Interface edits in a nanobody designed against a bacterial DUF6883 domain-containing protein

Target, the DUF6883 domain-containing protein (possibly a single domain of it): MKLPGRDRAFVPERKLTAYLLSLSHPVGRAKARFFHRFGFDASNTDLLRDELLALALARHADVARTEHTAYGTKYVVDGSLSTPSGDEVVVRTVWMIEKSEPDARRFVTAYPA

Starting nanobody, numbered sequentially like the target: QVQLVETGGGLVQAGGSLRLSCATSGFTYRIPLMGWYRQAPGKERELVASITYLGKIDYADSVKGRFTISRDNAKNTISLEMNSLKPDDTAVYYCNIVEVGRGPRQNWGQGTQVTVSS

A model of the two together, with the target as the first chain:
Amino acid sequence: MKLPGRDRAFVPERKLTAYLLSLSHPVGRAKARFFHRFGFDASNTDLLRDELLALALARHADVARTEHTAYGTKYVVDGSLSTPSGDEVVVRTVWMIEKSEPDARRFVTAYPA
Amino acid sequence: QVQLVETGGGLVQAGGSLRLSCATSGFTYRIPLMGWYRQAPGKERELVASITYLGKIDYADSVKGRFTISRDNAKNTISLEMNSLKPDDTAVYYCNIVEVGRGPRQNWGQGTQVTVSS
């Protein structure tokens, strides 16, 4: 099973700049250290955004887990990213289809798998 | 203003090969996630190959093993080598940013016609 409607995947810029790549964020800073180690930072957020979108669209990007909540459905999709350091890394990504916005597939988070 | 120009199409017999090229210009930052699309008469446009700036590649199942996407960031070009062509590959081929979310980021060009005869 693939992420339903994955052609509508969306990565909010603030999710990258204020959370996933923020070394000062109290919850996200461990994830930020991981991505910084491989060369992602605030100066190249476009690279990470595009790698995450490519992961969601990848032919072999199967949904590993689905979680139904009162506000919508979360989908876990595992895959690899190319990185500025030249390494490939395997990550777990989380995407959300909100009941109030059924046409969007909002990126929630990513971390090492 | 981003501009994308497709070239390299033509008429070829089944089993033959073609190389498409996409010249890109007007990006104010790194060239983003790019794709080759095709549209056959009466069908919806479909993504057949994609490549990120960092070189992560994906293919549609119908072309995997036969098509090879590549990019040359120094020349700002994206290429599609098409081998073992089949009549079902007949379509207009386009390159574009892989637009996800609520719509494409730019207008489609005229594309380049690929016709595969049996």
């Amino acid at each position: 099973m693939k992420l339903p409607g994955r052609d509508r995947a969306f990565v909010p810029e603030r999710k990258l700049t204020a959370y996933l790549l923020s070394l000062s964020h109290p919850v996200g800073r461990a994830k930020a250290r991981f991505f910084h180690r491989f060369g992602f930072d605030a100066s190249n957020t476009d690279l990470l955004r595009d790698e995450l979108l490519a992961l969601a669209l990848a032919r072999h990007a199967d949904v590993a887990r689905t979680e139904h909540t009162a506000y919508g459905t979360k989908y876990v999709v595992d895959g690899s990213l190319s990185t500025p350091s030249g390494d490939e890394v395997v990550v777990r990504t989380v995407w959300m289809i909100e009941k109030s916005e059924p046409d969007a597939r909002r990126f929630v988070t990513a971390y090492p798998a | 203003q981003v501009q994308l120009v497709e070239t390299g199409g033509g008429l070829v017999q089944a089993g033959g090969s073609l190389r498409l090229s996409c010249a890109t210009s007007g990006f104010t930052y790194r060239i983003p996630l790019m794709g080759w699309y095709r549209q056959a008469p009466g069908k919806e446009r479909e993504l057949v190959a994609s490549i990120t700036y960092l070189g992560k590649i994906d293919y549609a199942d119908s072309v995997k093993g036969r098509f090879t996407i590549s990019r040359d960031n120094a020349k700002n070009t994206i290429s599609l080598e098409m081998n073992s062509l089949k009549p079902d590959d007949t379509a207009v081929y386009y390159c574009n940013i892989v637009e996800v979310g609520r719509g494409p980021r730019q207008n489609w060009g005229q594309g380049t016609q690929v016709t595969v005869s049996s």

No experiment underlies the structures or binding outcomes described here; both are computed predictions.

The first nanobody variant, Y29F+K56L+V100L, ranked lower than the starting design, which remained the current lead. In CDR1, F29 lost the tyrosine's contact with target D46. In CDR2, L56 exchanged a salt bridge to target E88 and a hydrogen bond to S80 for packing against both and a backbone hydrogen bond to S82. In CDR3, L100 kept target L53 and reached D50 but left A9 and L57. The pose shifted, and no single edit could be blamed.

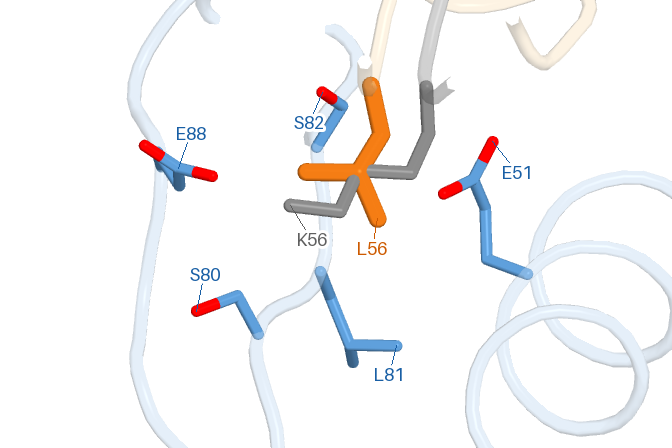
K56L near target S80, S82 and E88, with the old side chain gray, the new one orange and target residues blue. In every panel, a dashed line is a polar contact in that particular model; some don't hold up in repeat predictions, and the text doesn't count them.

With Y53R alone, predicted binding was essentially unchanged, and the edit was not kept. The tyrosine had packed against target L47; arginine preserved this and added salt bridges to the helical residues D46 and D50. As the pose moved, however, nanobody R30 switched its salt bridge from target D46 to D50 and approached the like-charged R49, possibly offsetting the gain.

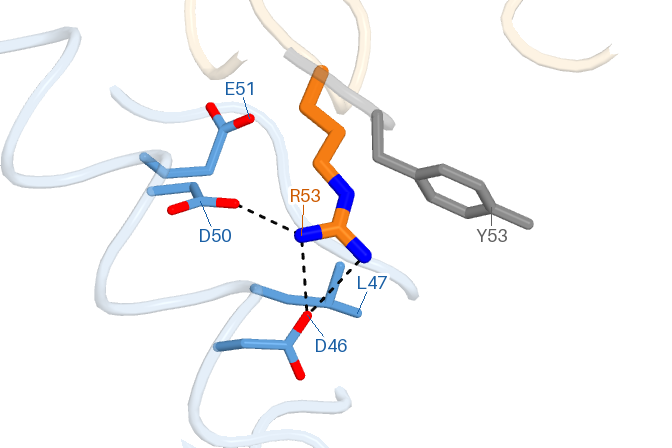
Y53R beside target D46, L47, D50 and E51.

R102K, in CDR3, was predicted to improve binding and became the current lead. The arginine had only grazed target D103 and A104, and the lysine made no persistent contact, so the interface offered no clear explanation.

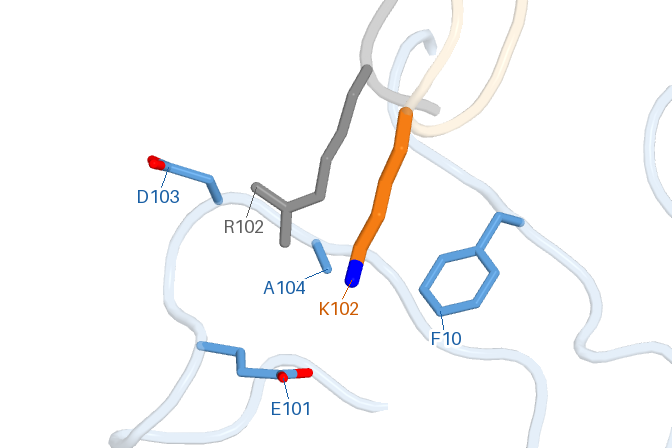
R102K with target F10, E101, D103 and A104.

L33W+Y53T+D58T ranked far lower and was discarded. Nanobody L33 had lain against target D50 and A54, Y53 against L47, and D58 had formed a salt bridge with R59. The variant had no reliable pose, leaving added bulk, lost packing and lost charge as possible causes that could not be separated.

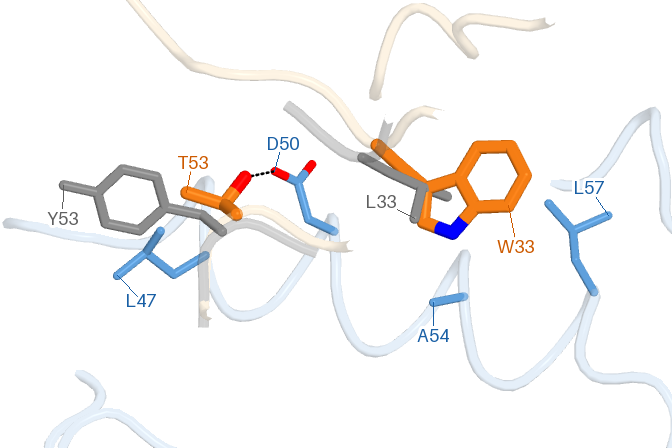
L33W and Y53T with target L47, D50, A54 and L57.

Predicted binding was much weaker for Y53R+K56L, which was also dropped. Nanobody L56 again packed against target S80 and E88, but R53 now only brushed D50, and the shifted pose cost L33 its backbone hydrogen bond to that aspartate. The lysine's salt bridge had thus been given up without a firm replacement on the acidic helix, a plausible reason for the decline.

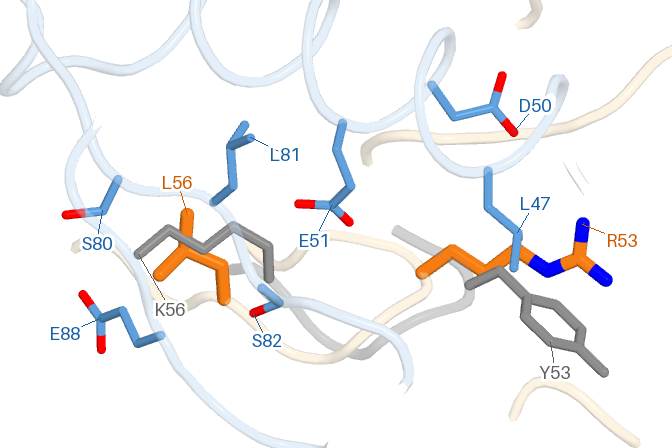
K56L and Y53R near target L47, D50, E51, S80, S82 and E88.

Y53W+L54M+G101F was predicted to be strongly deleterious and was rejected. Besides the Y53 contact with target L47, it altered nanobody L54, which had nestled among target F40, L47, E51, S82, T83 and P84, and G101, whose backbone had hydrogen-bonded to D7 and A9. These close fits may have been disrupted, but no credible pose emerged to show it.

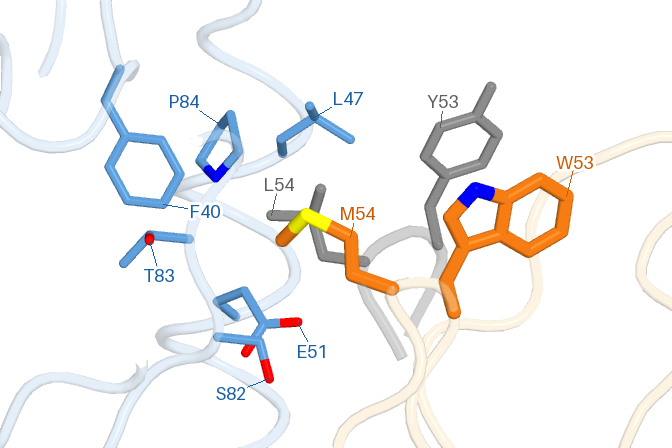
L54M and Y53W among target F40, L47, E51, S82, T83 and P84.

Y53R+K56L+P104L ranked higher and became the current lead. Where the CDR3 proline had made no stable contact, L104 packed against target D7, L53 and L57. In the shifted pose, nanobody R53 formed salt bridges with target D46 and D50 and a backbone hydrogen bond to E51, while L56 lay on S80 and E88 and bonded to S82 through its backbone. Because the same lead had fared badly with Y53R+K56L alone, P104L made the difference in this combination, probably by anchoring the loop on exposed hydrophobic side chains.

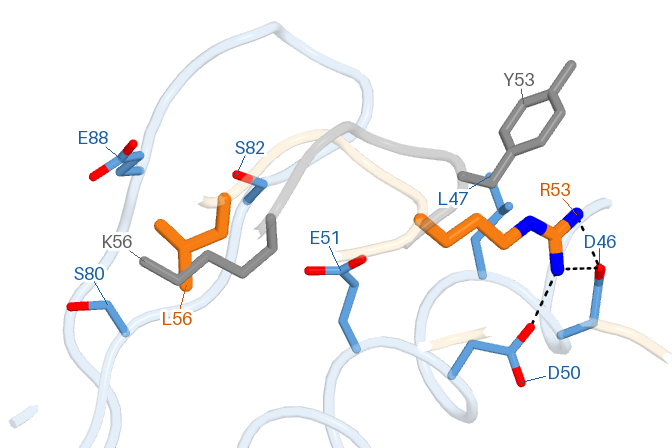
K56L and Y53R with target D46, L47, D50, E51, S80, S82 and E88.

P32E+D58P+V100F was predicted to impair binding severely and was not retained. Nanobody P32 had rested on target D50 and V100 on L53, while D58 had lightly touched R59 and H60. No dependable pose was obtained. Glutamate beside an aspartate could have been repulsive, proline could have distorted the backbone, and phenylalanine may have been too large.

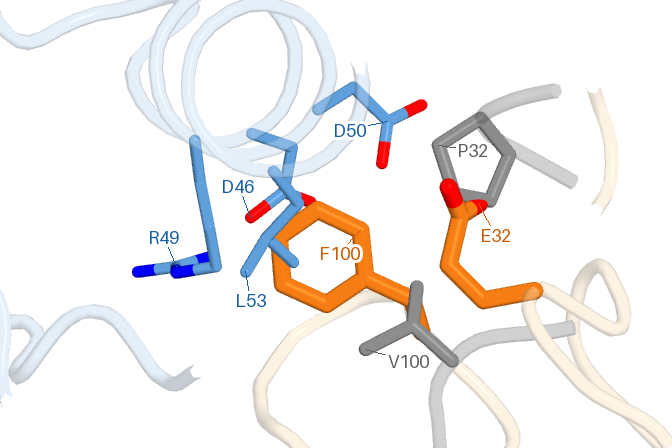
V100F and P32E near target D46, R49, D50 and L53.

For R53D+L56F, predicted binding was sharply reduced, and the current lead stood. The edits put a negative charge where arginine had paired with target D46 and D50, and a ring where leucine had fitted against S80 and E88. Charge repulsion seemed a likely contributor, although the pose was too uncertain to confirm it.

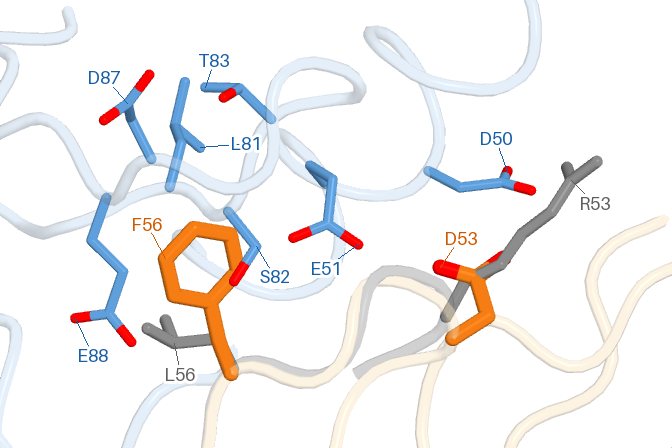
L56F and R53D, laid onto the earlier design's pose, near target D50, E51, S82 and E88.

R53K+L104F also ranked far lower and was set aside. Although still positive, nanobody K53 lost the salt bridges and only skimmed target L47, D50 and E51. F104 retained the leucine's partners and added target R8 and A9. This suggested that arginine's reach and broad hydrogen-bonding group mattered beyond its charge, though a penalty from the phenylalanine could not be excluded.

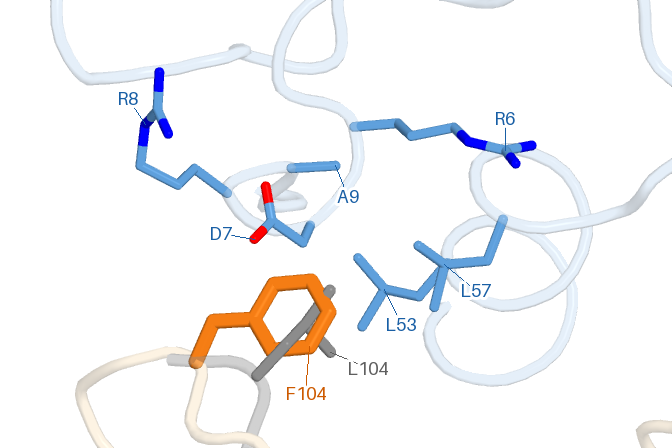
L104F with target D7, R8, A9, L53 and L57.

L54I+Y59F gave much weaker predicted binding and was not carried forward. Both edits were chemically conservative, yet no convincing pose remained. Nanobody Y59 had bonded to target R59 through its backbone, which phenylalanine could in principle preserve. Suspicion therefore fell on isoleucine, whose branch near the backbone might fit poorly into the pocket around target F40, L47 and P84, but it was not tested alone.

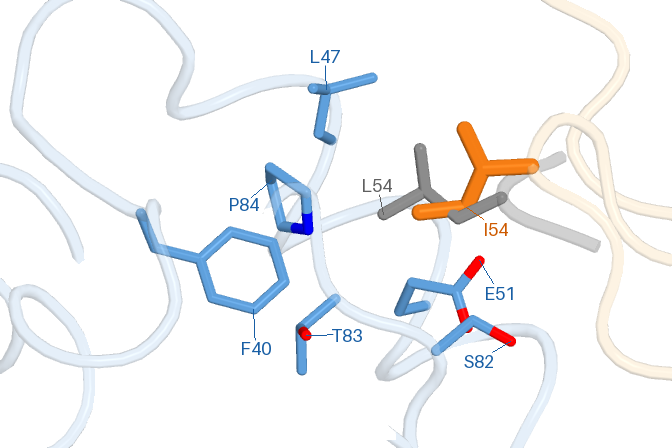
L54I surrounded by target F40, L47, E51, S82, T83 and P84.

The CDR1 pair R30I+L33F was predicted to be highly deleterious and was abandoned. Nanobody R30 had packed against target D46 and formed a salt bridge with D50, whereas isoleucine made no lasting contact. F33 kept the leucine's partners, target A54 and L57. Losing a positive charge at the acidic helix was the more evident cost, even though that charge had sat near target R49.

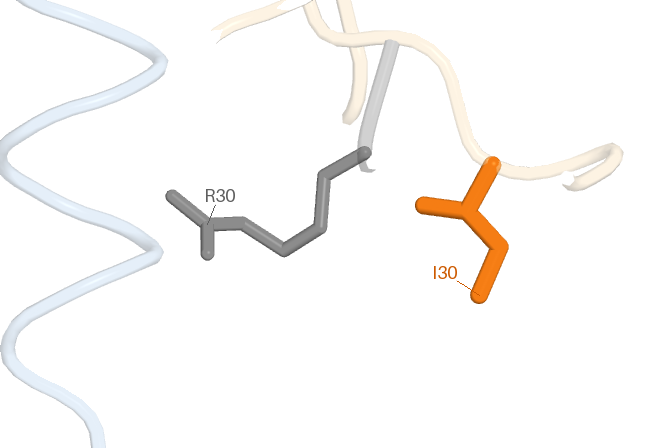
R30I, with the old binder laid onto the new pose and no target residue close enough to be drawn.

Predicted binding was improved by D58E+Q106H, which became the current lead. The short aspartate had hardly reached the target's R59–H60 loop. Glutamate packed against A58, R59 and H60 and hydrogen-bonded to the loop's backbone and to H60, although nanobody Y59 lost its bond to target R59. In CDR3, H106 made a hydrogen bond to target D7 that glutamine had not, and L104 gained a backbone bond to the same residue. Either edit, or both, could have supplied the benefit.

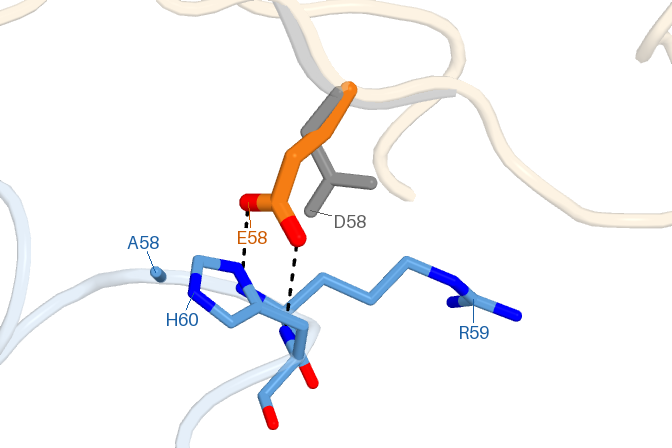
D58E beside target A58, R59 and H60.

The reversion K102R was predicted to be neutral, and lysine was retained. Neither side chain engaged the target consistently, so the earlier advantage of lysine evidently did not reflect a specific contact.

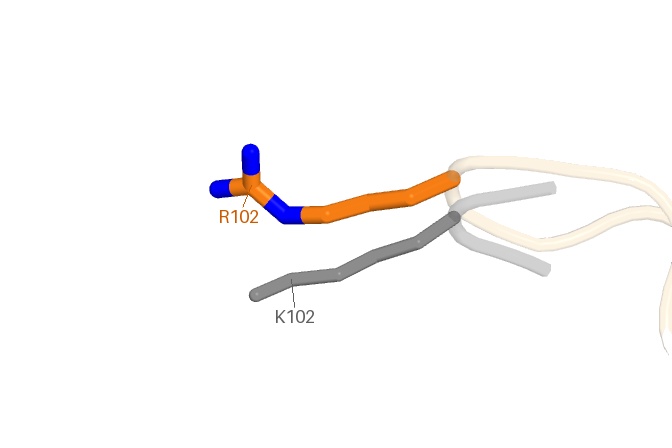
K102R, with no target residue close enough to be drawn.

V100L on its own ranked lower and was not adopted. Valine and leucine both packed against target L53, so the contacts did not explain the loss. The result agreed with the earlier variants containing leucine or phenylalanine here, suggesting that extra bulk was unhelpful.

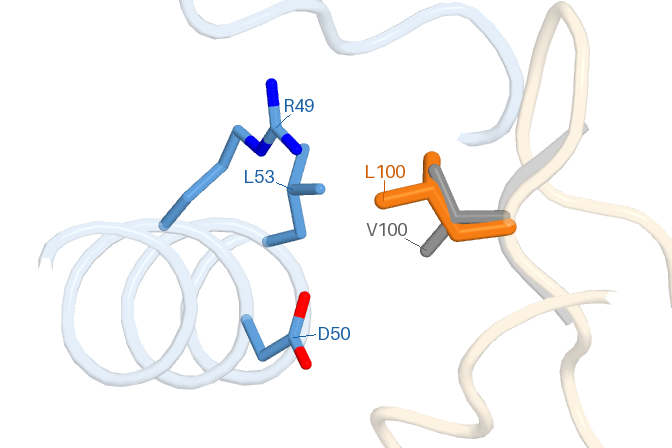
V100L near target R49, D50 and L53.

L33Y+L56Y+V98I was predicted to impair binding, leaving the current lead in place. Nanobody Y56 kept the leucine's contacts and added target H60, and I98 lay against target L57 as valine had. Y33, however, lost the packing against target A54 and L57, the most visible cost among these edits.

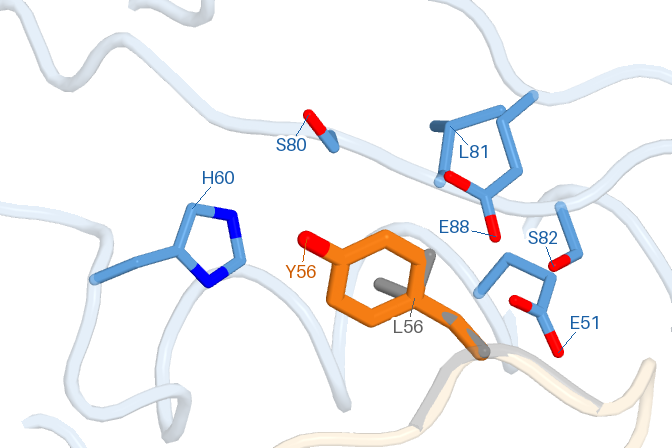
L56Y with target H60, S80, S82 and E88.

The best design overall carried Y53R+K56L+D58E+R102K+P104L+Q106H. It ranked far higher than the starting nanobody, and its interface was predicted with confidence.

Final nanobody: QVQLVETGGGLVQAGGSLRLSCATSGFTYRIPLMGWYRQAPGKERELVASITRLGLIEYADSVKGRFTISRDNAKNTISLEMNSLKPDDTAVYYCNIVEVGKGLRHNWGQGTQVTVSS

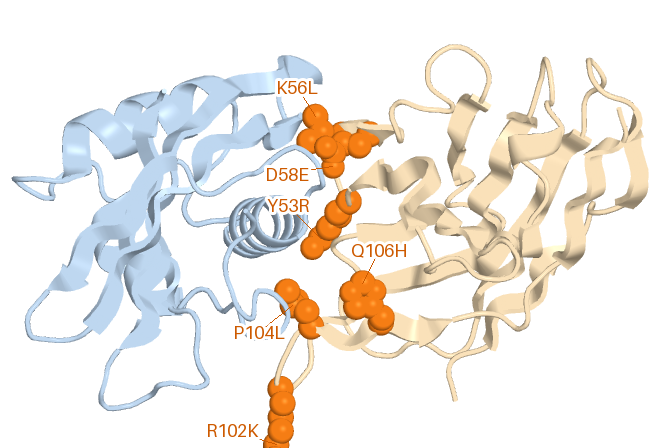
The final complex, with the target pale blue, the nanobody pale orange and side chains that differ from the start as orange spheres.

Taken together, the predictions favored a binder that met the target's acidic helix with arginine and its neighboring hydrophobic surfaces with aliphatic side chains. Nanobody R30 and R53 paired with target D50, while L54 occupied the pocket around target F40, L47 and P84. Nanobody L33, V98, V100 and L104 covered target L53, A54 and L57, with leucine at 104 the best-supported gain. Leucine at 56, against target S80 and E88, was favorable only in a combination that included L104. At the edges, the favored design used nanobody E58 to reach target R59 and H60, D61 to form a salt bridge with R59, and H106 to hydrogen-bond with target D7.

The predictions argued against acidic residues facing target D50, removal of the nanobody arginines at 30 and 53, replacement of its L54, aromatic rings at 33 or 56, and side chains larger than valine at 100. Only the last of these was isolated by a single edit, so the others remained inferences from combined variants.